# Substitutions at the interface of a minibinder and a putative nitroreductase

The starting design was a helical minibinder of 75 residues, set against a basic surface of a putative NAD(P)H nitroreductase from Micrococcales.

Target sequence: MPRHRAGGTADPSGPGAPAPGGAVLEALRGRRSRSSVGDAAPTHEELVPLVAAASRLADHGGLRPWRVVEIRGGARDRLGAAMDEAAGDPGSGKHRKKTHRASLLVAVVACRTPSRKVPDWEQEAVAAGVAHALTLLLEEQGWGVFWRTGSLTRSDAVRRMHGLGDGEDLLGWLYVGDVAADDKGPRSPVDGERMITVLD

Starting design: GLSEREKRRLARRLRELARRILANPNNPDPADEAELRRVARRLEAAGVFPEDVLLPMYNGEDGAVLDYIDDIIDE

This is the structural model for those sequences.
């Protein structure tokens, strides 16, 4: 028999869960970082259209305040060596395992342009958006992605290894490779109500 | 050189310290941070990469968790 309560129960006619979604909703709901990937990776030719798609993010002034750096093969050794130097242990080899966890690392770089109209924080937001968008695009193509950052991104050695100029900063690296068969199911979603403040 | 038994003991200690630090990420105990760094360096000197020890604990978690610990180790 139905329970009858005034004002205290969920409204059965109110908004329920979103409708079974298209690709974007599914991608976000199912997103999991993949700390362990295989040795396969997208080719340069496969990566180019995904990077181009990421350029569709909202971008005040159309500045495109970002670029990506493909790091493959021996460049991963050079990155590990730069991390060793940055950590005060030049030549130690201790970061080589880290930078070889995927055959492709995609560095995301914020590239700020001085502008009276577009402040630095808006430009950085676009670049961070690229990292997120590219992650989702890569996952849609079946790749595992693991986004790493950390304080070494700010070091002179790591910056020099990436050829960063004035106004450029690393937002980290997407480690990209094929996914092992041990995929976990989606996480429970955050309660969206707690993330929303309504102003009337 | 560290024996395999000693490596396993240090690996268990590293995992325990990481869990304690991440349980209070806004204000971790400085003593735990110092010991994490010391244990990590001993493992590294013995050819054990601390991230290999920690990765299985955080499979499926975002990399920022590991970046936080790496920053402590590299200080």
């Amino acid at each position: 028999m139905p329970r009858h309560r005034a004002g205290g129960t969920a409204d059965p006619s109110g908004p329920g869960a979103p409708a079974p979604g298209g690709a974007v909703l599914e991608a976000l709901r199912g997103r999991r970082s993949r700390s362990s990937v295989g040795d396969a990776a997208p080719t340069h030719e496969e990566l180019v259209p995904l990077v181009a798609a990421a350029s569709r993010l909202a971008d005040h002034g159309g500045l495109r305040p970002w670029r990506v750096v493909e790091i493959r093969g021996g460049a991963r050794d050079r990155l590990g060596a730069a991390m060793d130097e940055a950590a005060g242990d030049p030549g130690s080899g201790k970061h080589r395992k880290k930078t070889h966890r995927a055959s492709l690392l995609v560095a995301v770089v914020a590239c700020r342009t001085p502008s009276r109209k577009v402040p630095d924080w808006e430009q950085e937001a676009v670049a961070a958006g690229v990292a997120h968008a590219l992650t989702l695009l890569l996952e849609e193509q079946g790749w595992g992605v693991f986004w790493r950052t950390g304080s070494l991104t700010r070091s002179d050695a790591v910056r020099r290894m990436h050829g960063l100029g004035d106004g450029e900063d690393l937002l980290g690296w997407l480690y990209v490779g094929d996914v092992a068969a041990d995929d976990k199911g989606p996480r429970s979603p955050v309660d969206g109500e707690r993330m929303i403040t309504v102003l009337d | 050189g560290l024996s395999e038994r000693e490596k396993r003991r240090l690996a268990r200690r590293l995992r325990e310290l990481a869990r304690r630090i991440l349980a209070n990420p806004n204000n971790p105990d400085p003593a735990d941070e110092a010991e994490l760094r010391r244990v990590a360096r001993r493992l590294e000197a013995a050819g054990v990469f601390p991230e290999d020890v920690l990765l299985p604990m955080y499979n499926g978690e975002d990399g920022a968790v590991l970046d936080y610990i790496d920053d402590i180790i590299d200080e």

The binder met the target mainly through its third and fourth helices and adjoining loops. Its acidic side chains paired with target lysines and arginines, while its Leu55 and Leu66 rested against target Phe146. All structures and binding outcomes described here were computational predictions, and none was measured.

## 1. Positions 51 and 62

The first step put glutamine in place of Glu51, which formed salt bridges with target Arg101 and Arg148, and phenylalanine in place of Asp62, a loop residue bonded to target Arg31, Ser33 and Arg187. Modelled binding dropped sharply, and the starting design remained the running best. The variant could not be placed reliably, although the loss of charge pairing offered a plausible cause.

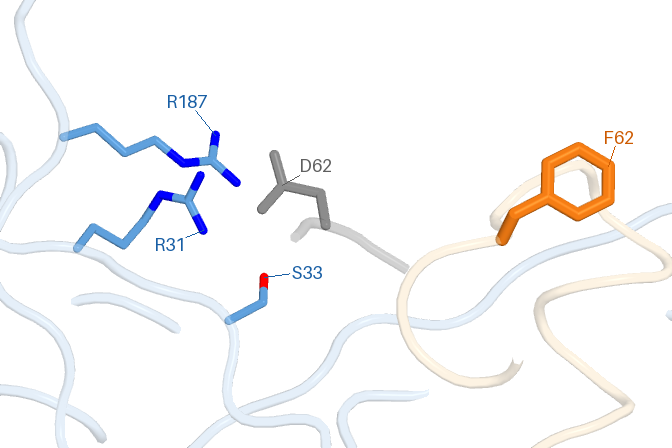
Phenylalanine (orange) in place of Asp62 (gray), overlaid on the earlier pose, with target Arg31, Ser33 and Arg187 in blue. Dashes in these pictures mark polar contacts in a single prediction; only those that persist from model to model count as bonds in the text.

## 2. Positions 52 and 74

Tyrosine was introduced in place of Asp52, which paired with target Lys97 and Arg101 from the third helix, and leucine in place of Asp74, which only grazed the target near His95. Computationally, this binder compared very unfavorably with the running best. No dependable pose emerged, but Asp52 had more contacts to lose and seemed the likelier source.

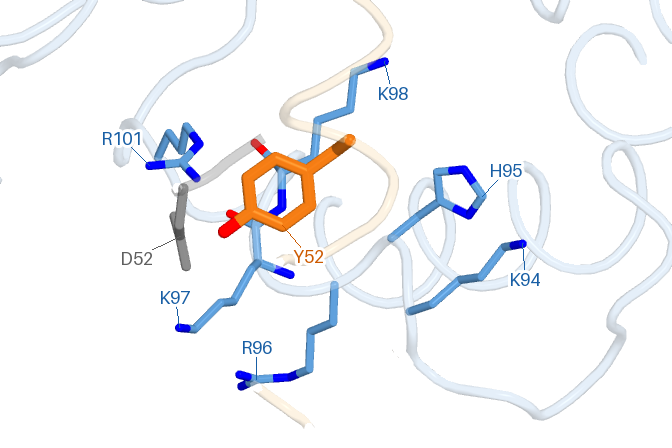
Tyrosine in place of Asp52, overlaid on the earlier pose beside target Lys97, Lys98 and Arg101.

## 3. Positions 49 and 60

Two loop substitutions followed: tyrosine in place of Phe49, which lay against target Lys97 and Lys98, and glutamate in place of Gly60, whose backbone bonded to target Arg187. The variant was predicted to bind about as well and was not kept. Tyr49 preserved the lysine contacts, as might be expected of a similar ring, while Glu60 found no lasting partner.

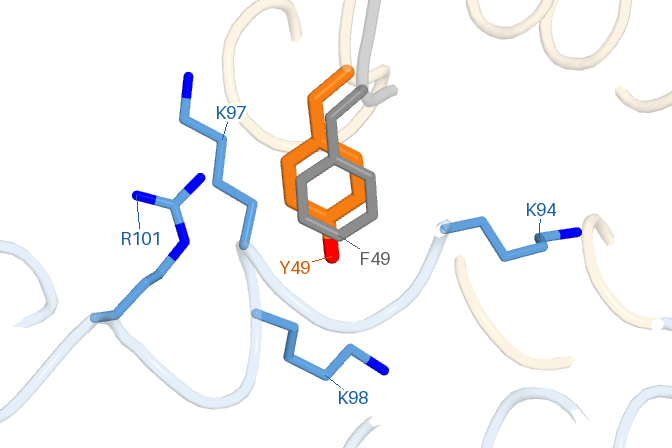
Tyrosine in place of Phe49, with target Lys97 and Lys98.

## 4. Positions 25 and 49

This step combined methionine in place of Pro25, a loop residue without stable target contacts, with aspartate in place of Phe49, the ring against the target lysines. When introduced, the pair improved predicted binding, and the variant became the running best.

Asp49 formed a salt bridge with target Arg101, while Met25 remained unengaged. Binder Leu55 and Asn59 gained hydrogen bonds to target Ser35, although binder Glu44 and Asp62 lost salt bridges. An acid plausibly suited this basic patch, but its contribution was not isolated.

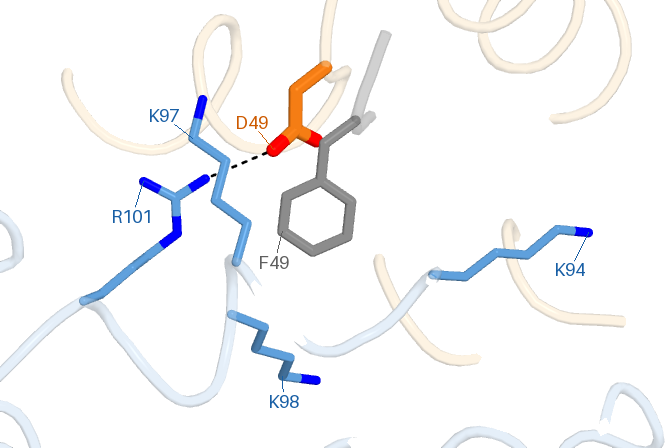
Aspartate in place of Phe49, with target Lys97, Lys98 and Arg101.

## 5. Positions 52 and 55

The third helix received asparagine in place of Asp52, the partner of target Lys97 and Arg101, and lysine in place of Leu55, which touched target Ser35, Arg101 and Phe146. In the model, the variant engaged the target far less strongly than the running best did. Its placement was uncertain, but removing an acid and adding a base near Arg101 probably spoiled the charge match.

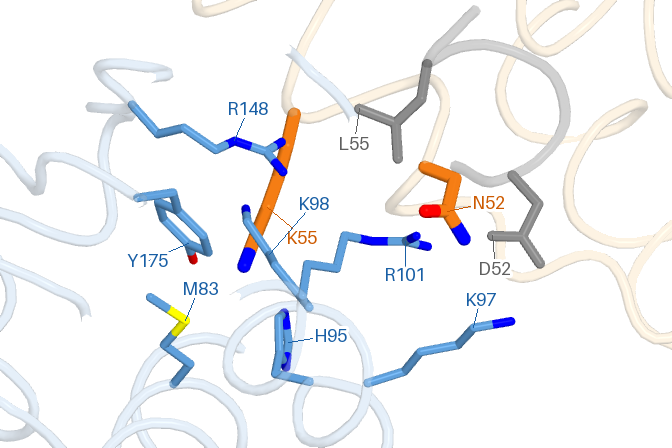
Lysine in place of Leu55 and asparagine in place of Asp52, overlaid on the earlier pose near target Lys97, Arg101 and Arg148.

## 6. Positions 61 and 67

Glutamine was tried in place of Glu61, whose backbone bonded to target Ser33, with isoleucine in place of Asp67, a fourth-helix residue bonded to target Arg148 and Thr149. Predicted binding fell, and the pair was discarded. Gln61 retained a backbone bond to Ser33. Ile67 lay against target Thr149 and Gly150 but could supply neither the salt bridge nor the hydrogen bond, which was probably the greater cost.

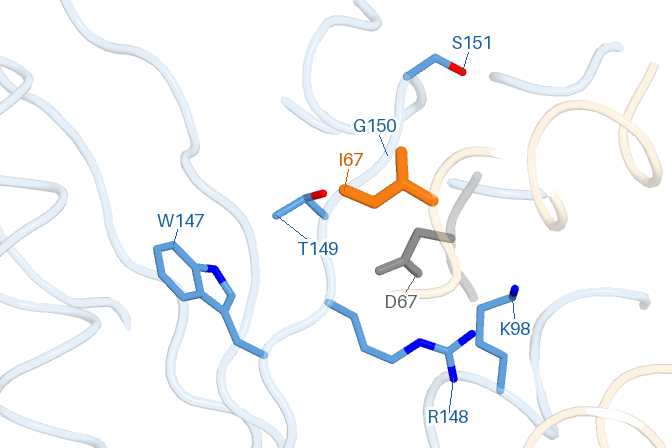
Isoleucine in place of Asp67, with target Arg148, Thr149 and Gly150.

## 7. Positions 64 and 71

The fourth helix received tyrosine in place of Ala64, which touched target Phe146, and asparagine in place of Asp71, which contacted target Gly150 and Ser151. Computationally, this binder bound less favorably than the running best. Asn71 preserved the aspartate's contacts, whereas Tyr64 met target Trp147, and binder Asp67 lost its salt bridge to target Arg148. The bulky ring may have disturbed the seating of the helix.

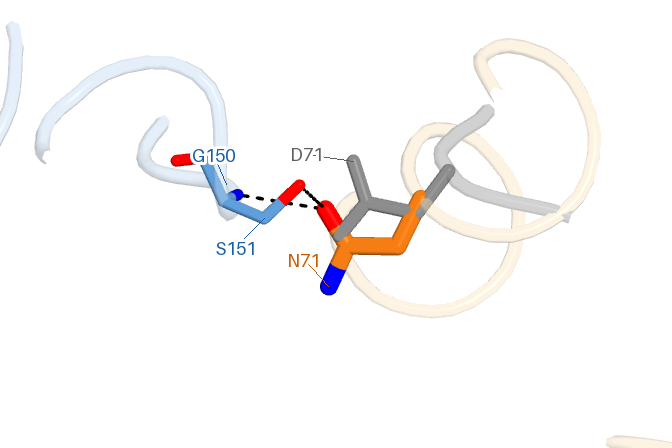
Asparagine in place of Asp71, with target Gly150 and Ser151.

## 8. Positions 52 and 67

Tyrosine in place of Asp52, which paired with target Lys97 and Arg101, was combined with proline in place of Asp67, which bonded to target Arg148 and Thr149. The variant was predicted to bind far worse. No trustworthy arrangement was obtained. Losing both acids was a likely cause, and proline may also have distorted the fourth helix.

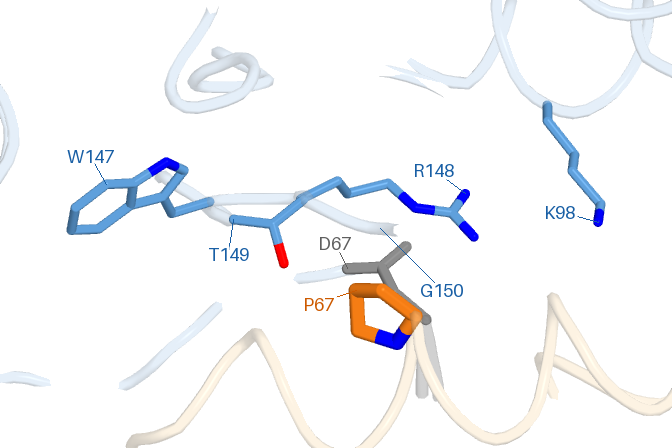
Proline in place of Asp67, with target Arg148, Thr149 and Gly150.

## 9. Positions 49 and 51

This step put tyrosine in place of Asp49 and glutamine in place of Glu51. Both acids had paired with target Arg101, and Glu51 also with target Arg148. Together, the substitutions severely impaired predicted binding.

The binder shifted and lost its hydrogen bonds to target Ser35. Tyr49 lay along target Lys97 and Lys98, while Gln51 scarcely reached Arg101, suggesting that charge pairing here had helped to orient the binder.

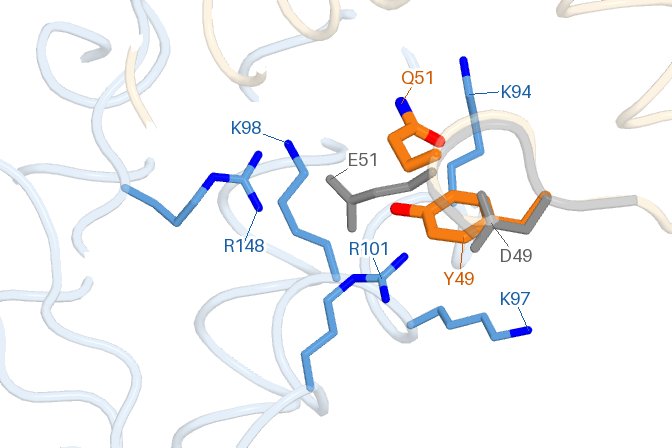
Tyrosine in place of Asp49 and glutamine in place of Glu51, with target Lys97, Lys98, Arg101 and Arg148.

## 10. Positions 58 and 65

Phenylalanine was introduced in place of Tyr58, which brushed target Ser33 and Ser35 from the third helix, and glycine in place of Val65, a fourth-helix residue with no persistent target contact. In the model, the variant engaged the target more strongly than the running best did, and succeeded it.

Phe58 settled against target Phe146, which binder Leu55 no longer touched. Binder Asp62 regained its bonds to target Arg31 and Ser33, while binder Glu61 lost its own to Ser33. Removing the hydroxyl may have favored aromatic packing, although Gly65 could also have contributed.

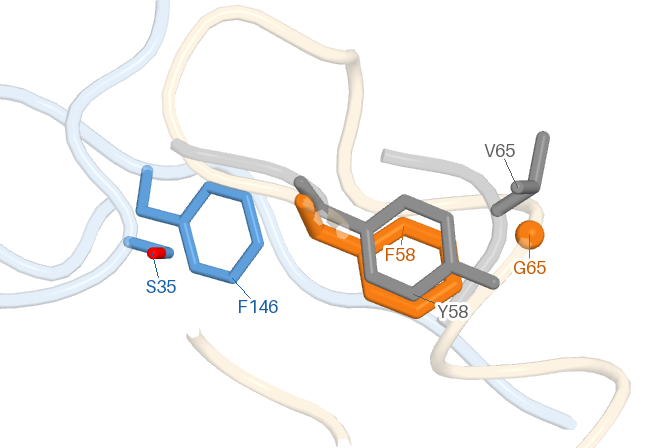
Phenylalanine in place of Tyr58 and glycine in place of Val65, with target Ser35 and Phe146.

## 11. Positions 49 and 62

Tyrosine was tried in place of Asp49, the partner of target Arg101, alongside asparagine in place of Asp62, the partner of target Arg31 and Ser33. Modelled binding held roughly steady, leaving the running best unchanged. Tyr49 leaned on target Lys97, and Asn62 made only marginal contact. Neither acid appeared essential, which pointed to the loss of Glu51 as the main liability in steps 1 and 9.

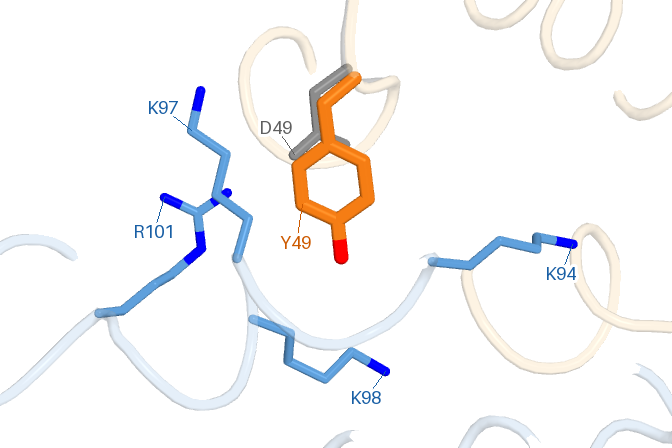
Tyrosine in place of Asp49, with target Lys97 and Arg101.

## 12. Positions 60 and 66

Glutamine in place of Gly60, whose backbone bonded to target Ser33 and Arg187, accompanied arginine in place of Leu66, which rested on target Phe146 and Arg148. Computationally, this binder compared unfavorably with the running best. Gln60 lost the glycine's bonds, and Arg66, though hydrogen-bonded to target Ser35, brought positive charge close to Arg148. Either repulsion or a rearranged loop could have outweighed the contacts gained nearby.

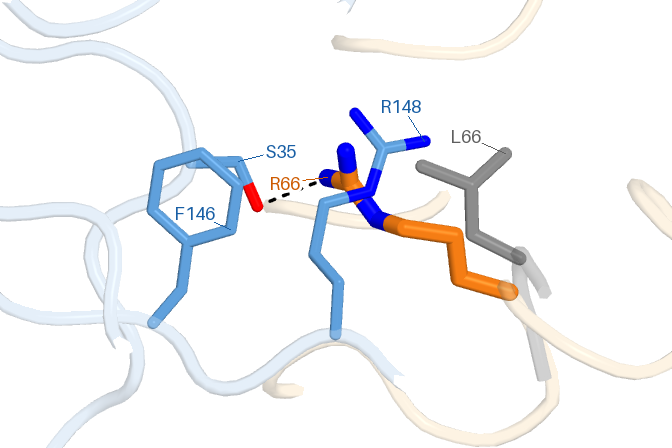
Arginine in place of Leu66, with target Ser35, Phe146 and Arg148.

## 13. Positions 59 and 62

The loop received aspartate in place of Asn59, which hydrogen-bonded to target Ser35, and serine in place of Asp62, which bonded to target Arg31 and Ser33. The variant was predicted to bind better and became the running best.

Asp59 kept the Ser35 bonds and added salt bridges to target Arg32 and Arg34 and a backbone bond to target Arg187. Ser62 hardly met the target. The negative charge seemed better placed at position 59, despite the proximity of target Asp182.

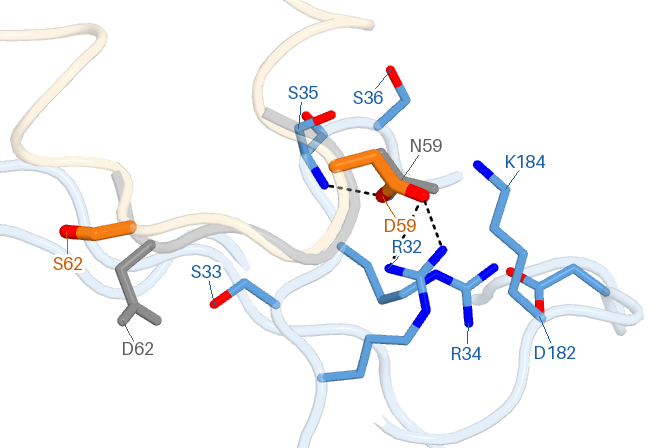
Aspartate in place of Asn59 and serine in place of Asp62, with target Arg32, Arg34, Ser35 and Asp182.

## 14. Positions 60 and 64

This step put serine in place of Gly60, the backbone partner of target Ser33 and Arg187, and threonine in place of Ala64, which now only skimmed target Trp147 and Thr149. When introduced, they greatly impaired predicted binding.

Neither new residue made firm contact, and binder Asp59 lost its salt bridges. The loop may have needed glycine's conformational freedom. Glutamate had been tolerated there in step 3, but that preceded both the Gly60 bond to Ser33 and the arrival of Asp59. A cost from Thr64 also remained possible.

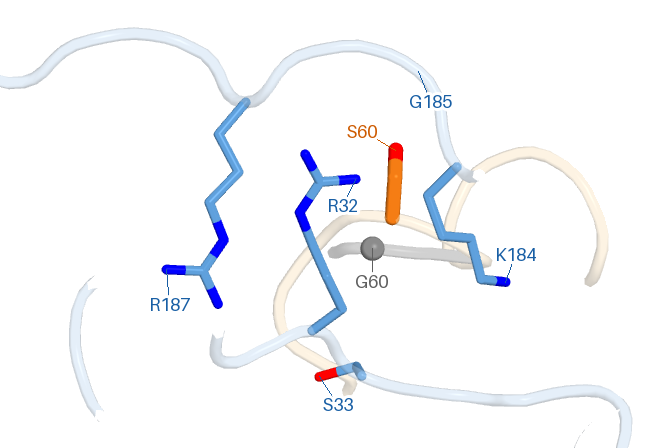
Serine in place of Gly60, with target Arg32, Ser33 and Arg187.

## 15. Positions 64 and 67

Glutamine in place of Ala64, at the edge of target Trp147 and Thr149, was paired with alanine in place of Asp67, which contacted target Arg148, Thr149 and Gly150. In the model, the variant engaged the target less strongly than the running best did. Both new residues touched Thr149, but this packing apparently could not replace the aspartate's polar bonds. Binder Asp49 also lost its salt bridge to target Arg101.

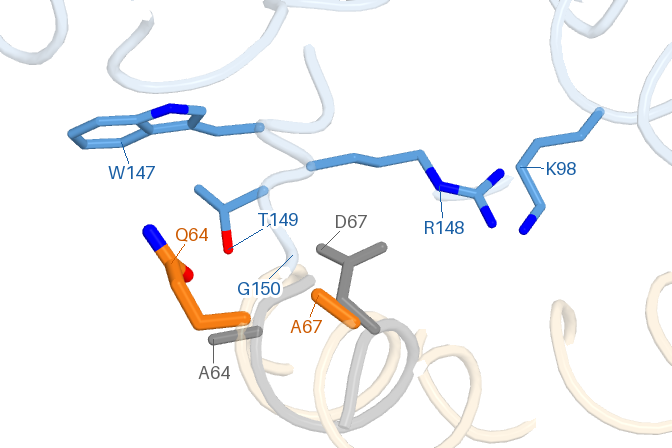
Alanine in place of Asp67 and glutamine in place of Ala64, with target Trp147, Arg148 and Thr149.

## 16. Positions 58 and 59

Leucine was tried in place of Phe58, which lay against target Phe146, with asparagine in place of Asp59, which paired with target Arg32 and Arg34. Predicted binding dropped steeply. Leu58 held no stable contact, Asn59 made only glancing ones, and binder Leu55 parted from target Ser35. Since asparagine had bonded to Ser35 in earlier designs, losing the ring probably compounded the loss of charge.

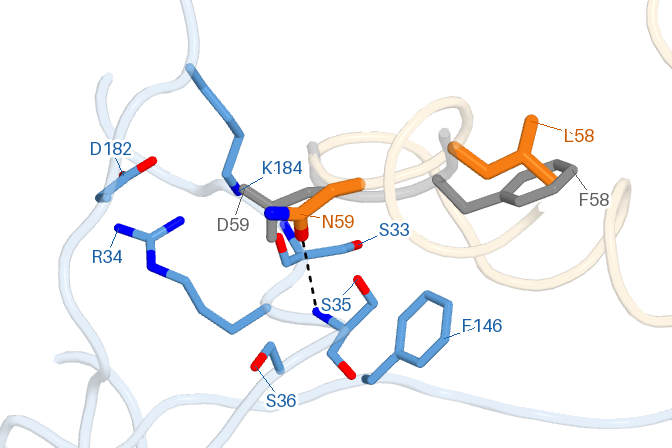
Asparagine in place of Asp59 and leucine in place of Phe58, with target Arg34, Ser35 and Phe146.

## The resulting design and the target's preferences

The best design overall was that of step 13, which carried Met25, Asp49, Phe58, Asp59, Ser62 and Gly65. It was predicted to bind far better than the starting design, and its interface was modelled with confidence.

Final design: GLSEREKRRLARRLRELARRILANMNNPDPADEAELRRVARRLEAAGVDPEDVLLPMFDGESGAGLDYIDDIIDE

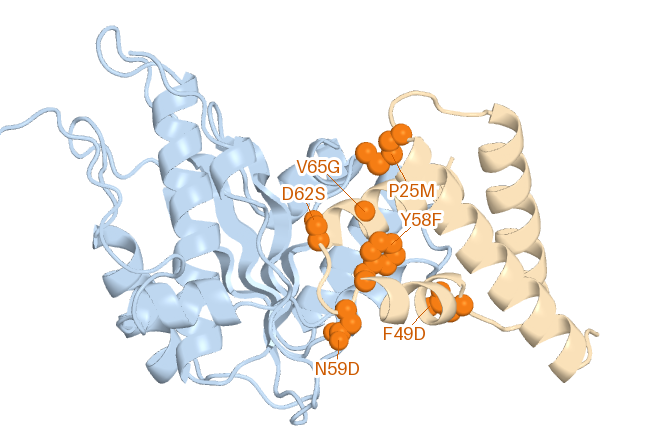
The final complex, with the target pale blue, the binder pale orange and side chains differing from the start as orange spheres.

The predictions favored an acidic binder face around a small hydrophobic center. Glu51, Asp52 and Asp67 supplied carboxylates to the patch formed by target Lys97, Arg101 and Arg148, while Asp59 reached target Arg32 and Arg34. Between them, an aromatic ring at position 58 and leucine at 66 covered target Phe146, and leucine at 55 lay against target Ser35 and Arg101. Glycine at 60 suited the final loop. Binder Asp70, Asp71 and Asp74 added polar contacts of less certain importance, and positions 49 and 62 were more permissive.

The predictions argued against removing the central acids, putting basic side chains at 55 or 66, enlarging Ala64, or placing proline at 67. Because substitutions always came in pairs, these preferences remained inferences, best supported where different pairings gave the same result.